Designing a minibinder against a KDO 8-phosphate phosphatase

The surface this binder covers is mostly loops, rich in acidic and polar residues, with a few leucines and valines among them and on the adjoining helices. It belongs to 3-deoxy-D-manno-octulosonate (KDO) 8-phosphate phosphatase from Ignavibacteria. The binder is a helical protein of 92 residues.

Target sequence: MKNELLKILSDVKLFLFDLDGVLIHNEDLTDSQTKLVIEEIKNFSNELSVLGLKFGIVTARNKDELITELEKSGNIILIHSTLEKVNAVTELLDRLKLNFSNVFYAGDEVLDLPLLSKVGFSASPSWAKRDVKRSVKYIFKGNNIKSILSELLDALKNIRN

Starting binder: MSRFEKSNLSRPTAFIVYRIYLEIKRVSKTKEQYDNHLEYLNGKKGREEVKRLIRVNAKTDDIKEIDEALEVLIEMVRLARNGKEEYVRRAL

The predicted pose of the binder on its target:
């Protein structure tokens, strides 16, 4: 990650991700695959918490068993059941006393574009639509959730040293 | 309320409408979830936000086309909600 991006990343205090198309790449997860995804997300949330950083998910998906399981972690901010991501995040920022320069957001599709355009650090996975990838500050190199989250965590640890 | 066997949308606008539809379909598993999205799309805030999304991403200032595009999207979502996905592409 280039030094200009690391400087922007150093101002981020809230890390937000879309769920479907970013943290979940396959729609037809088995029960065992679902448990692995939940474990990876919870582990990442705990790593951010150790660094004093906040983690959340912003999804249009209505509450289901997966979201319910993620809520049990207690340190994952969940915004669900919304297509209006900018307004939902604005309300969250008011509660946290943060502004958009403190926000990282990773998205993959056209519904993410309004929020991607407002956040201080915008990102996408490598499998996102071309116009989304062209609009973000950073495209993850990894091709799965574990590698993407590790890539971000490594960058954060480098900043803190 | 269906107006569609065939819309008059330009190709760029139709493409953006279809992408938005696919996103809504991806996150909708039940009739209730589809109904929640339809309520948003028909609400004042939802209409304004989605029209802006269409305008920006289709690169059009044609207000009539943008209005038609939103109505096409709503019909596509309603078709999917009712298990009639084979008619979705015909609405474009």
């Amino acid at each position: 990650m280039k030094n200009e991006l690391l400087k922007i990343l150093s101002d981020v205090k809230l890390f937000l991700f879309d769920l479907d198309g970013v943290l979940i790449h396959n729609e037809d997860l088995t029960d065992s695959q679902t448990k692995l995804v939940i474990e990876e997300i919870k582990n990442f949330s705990n790593e951010l918490s150790v660094l004093g950083l906040k983690f959340g998910i912003v999804t249009a998906r209505n509450k289901d068993e997966l979201i319910t399981e993620l809520e049990k972690s207690g340190n994952i901010i969940l915004i669900h059941s919304t297509l209006e991501k900018v307004n939902a995040v604005t309300e969250l920022l008011d509660r946290l006393k943060l502004n958009f320069s403190n926000v990282f957001y990773a998205g993959d599709e056209v519904l993410d574009l309004p929020l991607l355009s407002k956040v201080g650090f915008s990102a996408s996975p490598s499998w996102a639509k071309r116009d989304v990838k062209r609009s973000v500050k950073y495209i993850f190199k990894g091709n799965n959730i574990k590698s993407i989250l590790s890539e971000l965590l490594d960058a954060l640890k480098n900043i803190r040293n | 309320m269906s107006r569609f066997e065939k819309s008059n949308l330009s190709r760029p606008t139709a493409f953006i409408v279809y992408r938005i539809y696919l996103e809504i379909k991806r996150v909708s598993k039940t009739k209730e979830q589809y109904d929640n999205h339809l309520e948003y799309l028909n609400g004042k805030k939802g209409r304004e936000e989605v029209k802006r999304l269409i305008r920006v991403n289709a690169k059009t200032d044609d207000i009539k086309e943008i209005d038609e595009a939103l109505e096409v999207l709503i019909e596509m979502v309603r078709l999917a909600r009712n298990g009639k996905e084979e008619y979705v592409r015909r609405a474009l």

All structures and effects here are computed, and none has been confirmed by experiment. Each mutant is built on the running best, initially the starting binder, and compared with it. Every change is in the binder.

1. Problem: H37, on the binder's second helix, only grazes target A60. What does H37Q do? Solution: It is predicted to improve binding greatly, and the mutant becomes the running best. Q37 forms a hydrogen bond to the backbone of target A60, probably because its flexible amide reaches a partner that the histidine ring cannot. Contacts also shift along the first helix, where binder E23 moves away from the like charge of target D108.

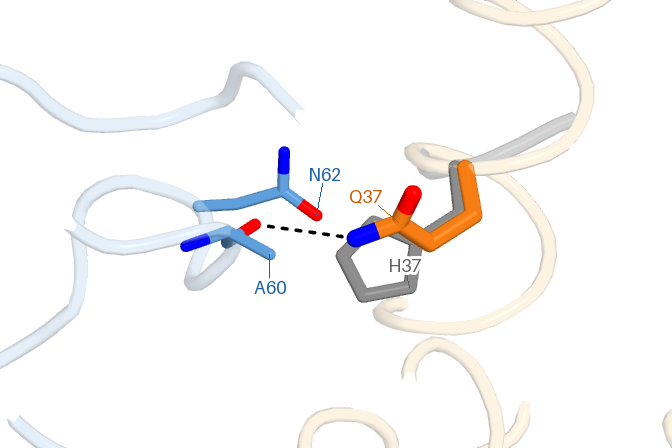
H37Q beside target A60 and N62, with the old side chain in gray, the new one in orange and the target's residues in blue. Here and below, any dashes link polar atoms that lie close in one sampled model; the description keeps to bonds found in a majority of the models.

2. Problem: On the third helix, binder E49 hydrogen-bonds to target T82 and rests on target E84, while binder L53 lies against target L83. How does E49Y/L53K fare? Solution: The pair is predicted to impair binding severely, and no reliable bound structure emerges. A charge beside a leucine or a bulky ring at a polar contact could each be responsible. The running best stays.

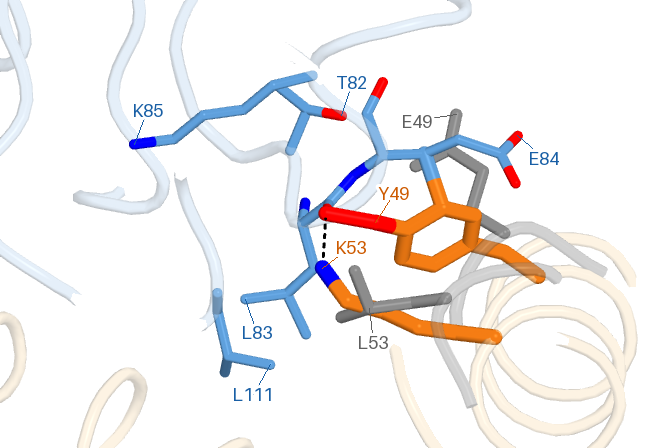
E49Y/L53K with target T82, L83, E84 and L111.

3. Problem: Binder R19, on the first helix, forms a salt bridge with target E109 and touches target L111, but sits near the positive target K129. What follows from R19Y? Solution: The change is predicted to impair binding and is dropped. Tyrosine packs against target V110, and the binder gains hydrogen bonds elsewhere, but its V56 and N57 leave target P114. The salt bridge appears to be worth more than relief from the nearby like charge.

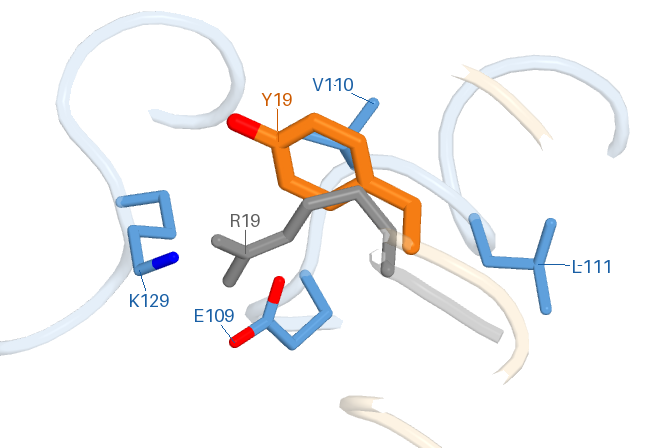
R19Y with target E109, V110, L111 and K129.

4. Problem: Binder E49 touches target T82 and E84, and binder R52 makes a salt bridge with that same E84. What happens when E49D/R52K keeps both charges but shortens both side chains? Solution: Binding is predicted to improve, giving a new running best. K52 retains the salt bridge, packs on target E84 and N87, and hydrogen-bonds to the latter. D49 stays against target E84 but lacks the bond to T82 in this model. The shorter pair may fit this edge more closely, though neither change can be credited alone.

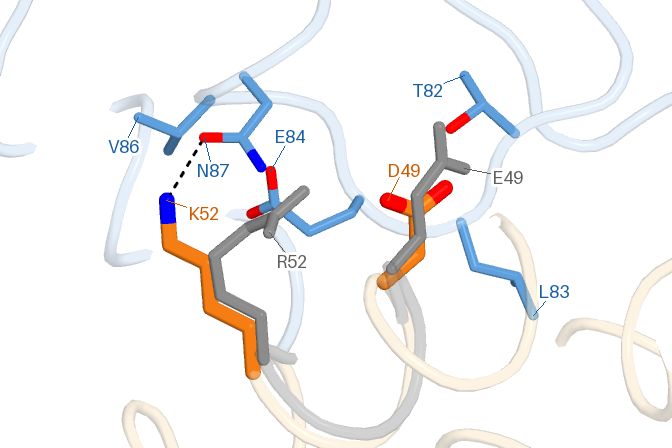
E49D/R52K with target T82, E84 and N87.

5. Problem: Binder Q37 hydrogen-bonds to the backbone of target A60. What is the effect of Q37A? Solution: Alanine is predicted to impair binding, so glutamine stays. A37 makes no lasting contact, and the binder's V27 and Y40 lose their packing on target D20 and T82, respectively. As with mutant 1, this suggests that the amide's hydrogen bond helps seat the surrounding interface.

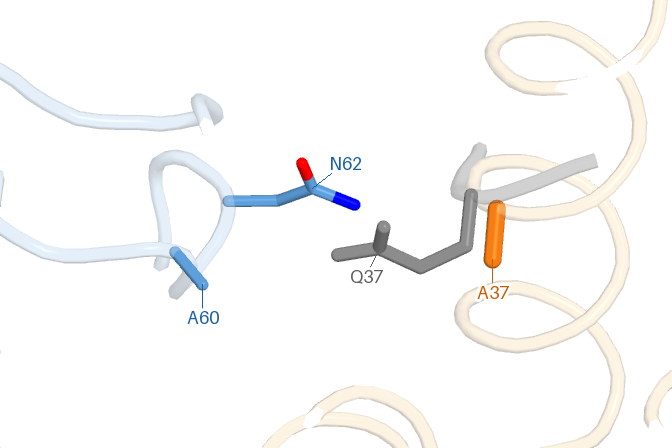
Q37A with target A60 and N62.

6. Problem: Binder Y40, on the second helix, packs on target T82 and L83 and hydrogen-bonds to the L83 backbone. What does the larger ring of Y40W bring? Solution: It is predicted to impair binding sharply and is not kept. W40 still touches target L83 but makes no hydrogen bond. Binder Q37 also loses its bond to target A60, and binder K52 its salt bridge. Tryptophan lacks the hydroxyl, and its bulk probably displaces its neighbours.

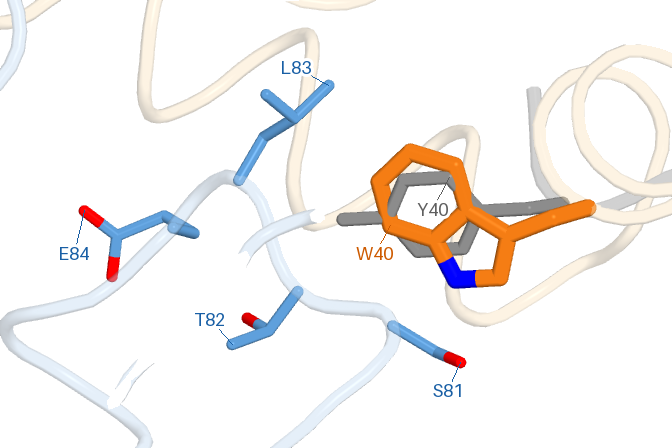
Y40W with target S81, T82, L83 and E84.

7. Problem: Binder R26, on the first helix, packs on target D20, hydrogen-bonds to its backbone and forms a salt bridge with target D108. Binder Y40 holds target T82 and L83. What comes of R26N/Y40W? Solution: Binding is predicted to be greatly impaired, with no dependable placement of the binder, and both changes are discarded. Asparagine cannot make the salt bridge, but Y40W is already very costly alone, so this mutant says little about position 26.

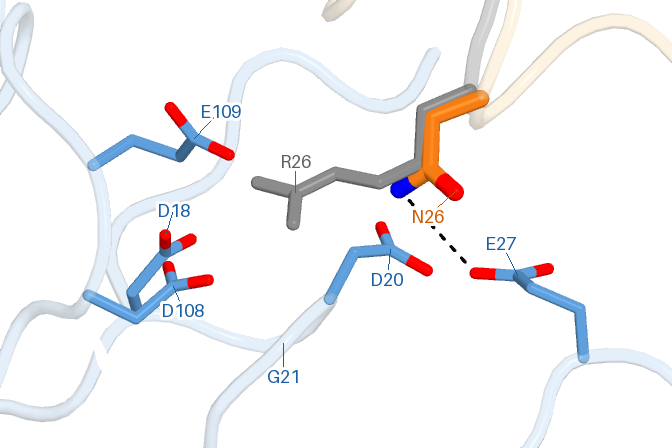
R26N with target D18, D20, E27 and D108.

8. Problem: Binder I20, on the first helix, touches target L111, and binder N57, on the third, touches target P114. How does I20M/N57L compare? Solution: This pair is predicted to improve binding and becomes the running best. M20 keeps the contact with target L111, while L57 reaches both L111 and P114. Binder F15 now meets target V110, although binder L53 leaves target L111. Replacing an amide with a leucine plausibly suits this nonpolar patch, but the methionine may contribute too.

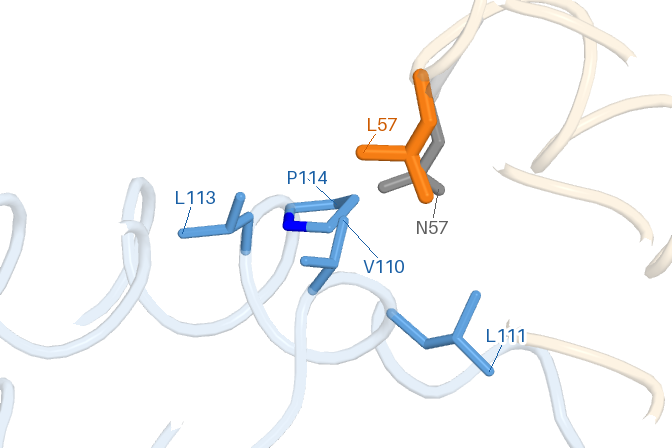
N57L with target V110, L111, L113 and P114.

9. Problem: Binder M20 rests on target L111, and binder R26 engages target D20, D108 and now E27. What if both become rings, in M20Y/R26H? Solution: The prediction is that binding is severely impaired, and the running best stands. No trustworthy complex is found. Histidine is shorter than arginine and mostly uncharged, a likely handicap among acidic residues, while tyrosine may crowd target L111. The two effects cannot be separated.

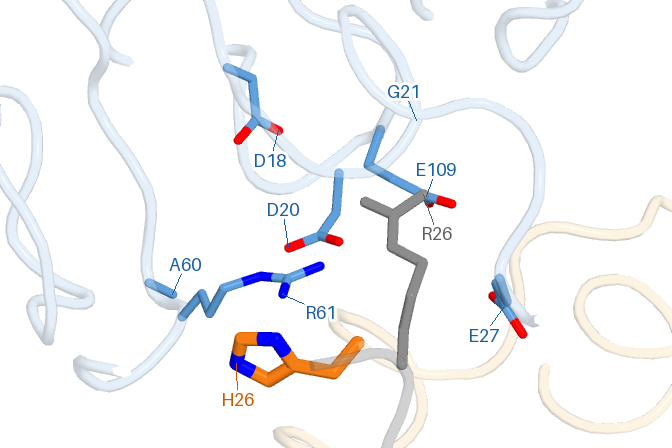
R26H with target D18, D20, E27 and E109.

10. Problem: Binder N36, on the second helix, touches target N62, and binder V56, on the third, touches target P114. Does N36S/V56I matter? Solution: Binding is predicted to stay about the same, and the changes are not adopted. S36 still meets target N62, whereas I56 only brushes target P114. Both positions seem to tolerate a modest difference in size.

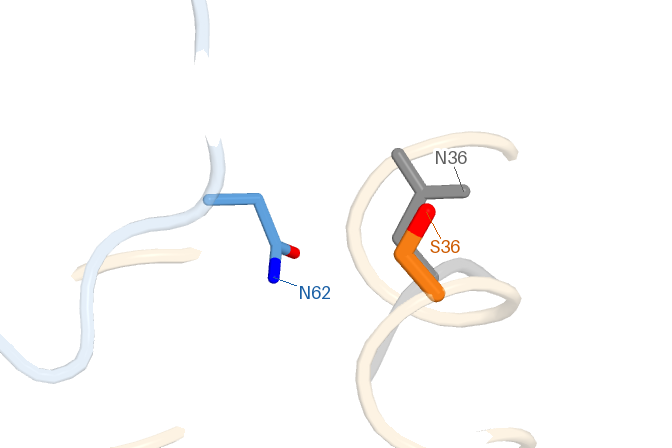
N36S with target N62.

11. Problem: Binder Q33, on the second helix, skims target N62 and D64. Binder Y40 packs on target T82 and L83 and bonds to the L83 backbone. What does Q33T/Y40F do? Solution: It is predicted to impair binding and is set aside. T33 remains marginal, and F40 merely grazes target S81. The binder's K45 and D49 also lose the hydrogen bonds they make to target T82 in the running best. The missing hydroxyl is the likelier cause, consistent with Y40W, although Q33T is not tested alone.

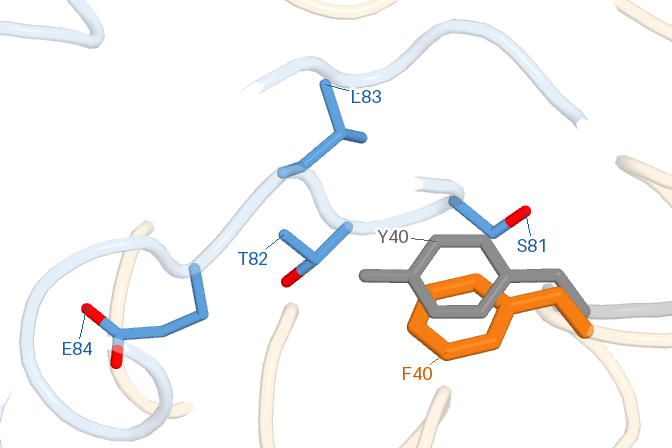
Y40F with target S81, T82, L83 and E84.

12. Problem: Binder K29, in the loop after the first helix, forms a salt bridge with target E27. What is the result of K29N? Solution: Predicted binding is essentially unchanged, and the running best keeps its lysine. N29 has no persistent contact with the target. The bridge seems to add little, perhaps because a charge pair on a loop is readily replaced by water.

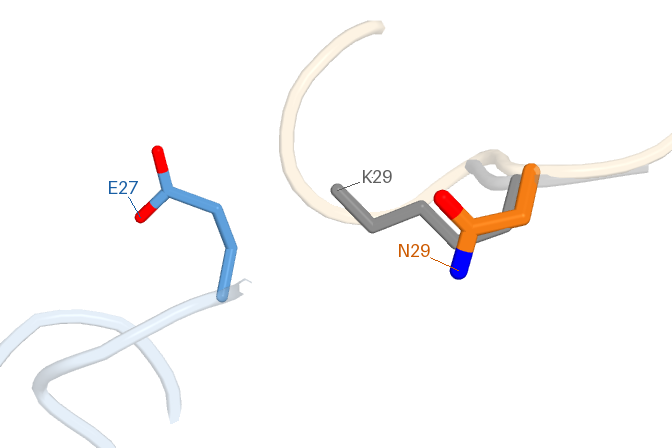
K29N with target E27.

13. Problem: Binder I24, on the first helix, packs against target L83, while binder Q33 hardly reaches target N62 and D64. How does I24W/Q33L fare? Solution: A large impairment of binding is predicted, without a credible bound arrangement, so the mutant is dropped. Several binder side chains already surround target L83, and tryptophan may have no room there. A contribution from Q33L cannot be excluded.

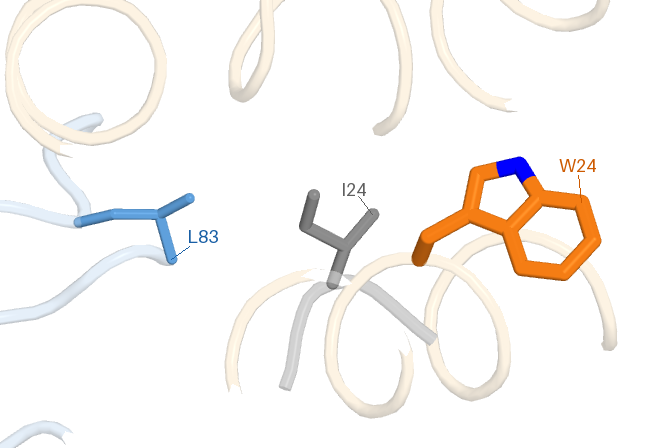
I24W with target L83.

14. Problem: Binder R26 bonds to the backbone of target D20, packs on target D20 and E27, and pairs with target D108. What does R26Y do on its own? Solution: This single change is predicted to impair binding drastically, and arginine stays. The binder can no longer be placed with any certainty. A long, positive side chain appears necessary among these acidic residues, which also fits mutants 7 and 9.

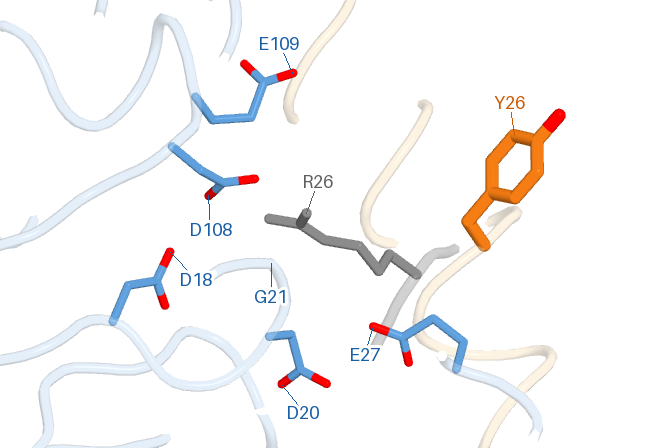
R26Y with target D18, D20, E27 and D108.

15. Problem: Binder R19 pairs with target E109, touches target L111 and lies near target K129. Binder Q37 hydrogen-bonds to the target's A60 backbone and now to its N62. What follows from R19E/Q37W? Solution: Together they are predicted to impair binding, and neither is kept. E19 faces the like charge of target E109. W37 packs on target A60, T82 and L83 without hydrogen bonds, and binder Y40 loses its hold on the latter two. Charge repulsion and displacement of the tyrosine may both contribute.

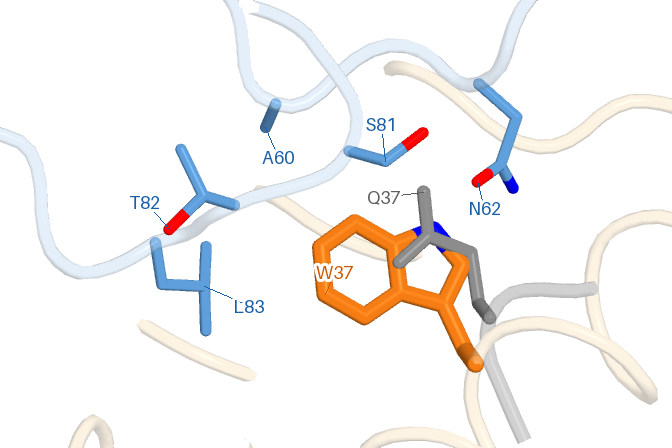
Q37W with target A60, N62, T82 and L83.

The best design overall is mutant 8, which carries I20M/H37Q/E49D/R52K/N57L. It is predicted to bind far better than the starting binder, and its interface is modelled with confidence.

Final binder: MSRFEKSNLSRPTAFIVYRMYLEIKRVSKTKEQYDNQLEYLNGKKGREDVKKLIRVLAKTDDIKEIDEALEVLIEMVRLARNGKEEYVRRAL

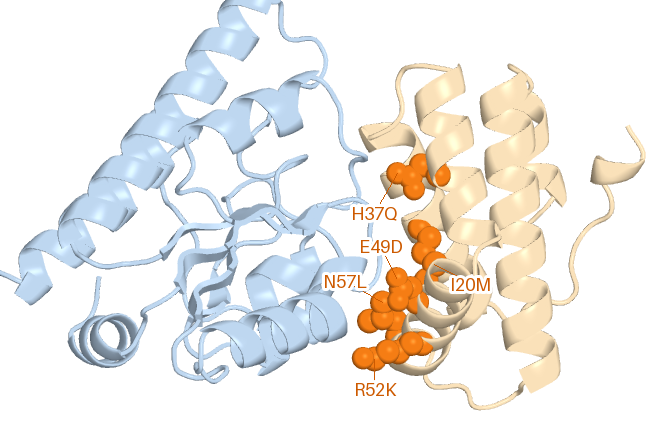
The final complex, with the target in pale blue, the binder in pale orange and the side chains that differ from the start as orange spheres.

What does this target want from a binder? The predictions favor arginine at binder positions 26 and 19, facing target D108 and E109, respectively. They favor glutamine at 37 and tyrosine at 40, which hydrogen-bond to the target backbone at A60 and L83. On evidence from paired changes, they also favor medium-sized nonpolar residues at binder positions 20, 24, 53 and 57, covering target L83, L111 and P114, and an aspartate at 49 with a lysine at 52 beside target E84. Binder positions 29, 36 and 56 appear more forgiving.

The predictions argue against removing either arginine, giving up the backbone hydrogen bonds, or adding large aromatic rings to this interface. Every mutant that introduces a tyrosine or tryptophan, alone or with another change, is predicted to bind less well.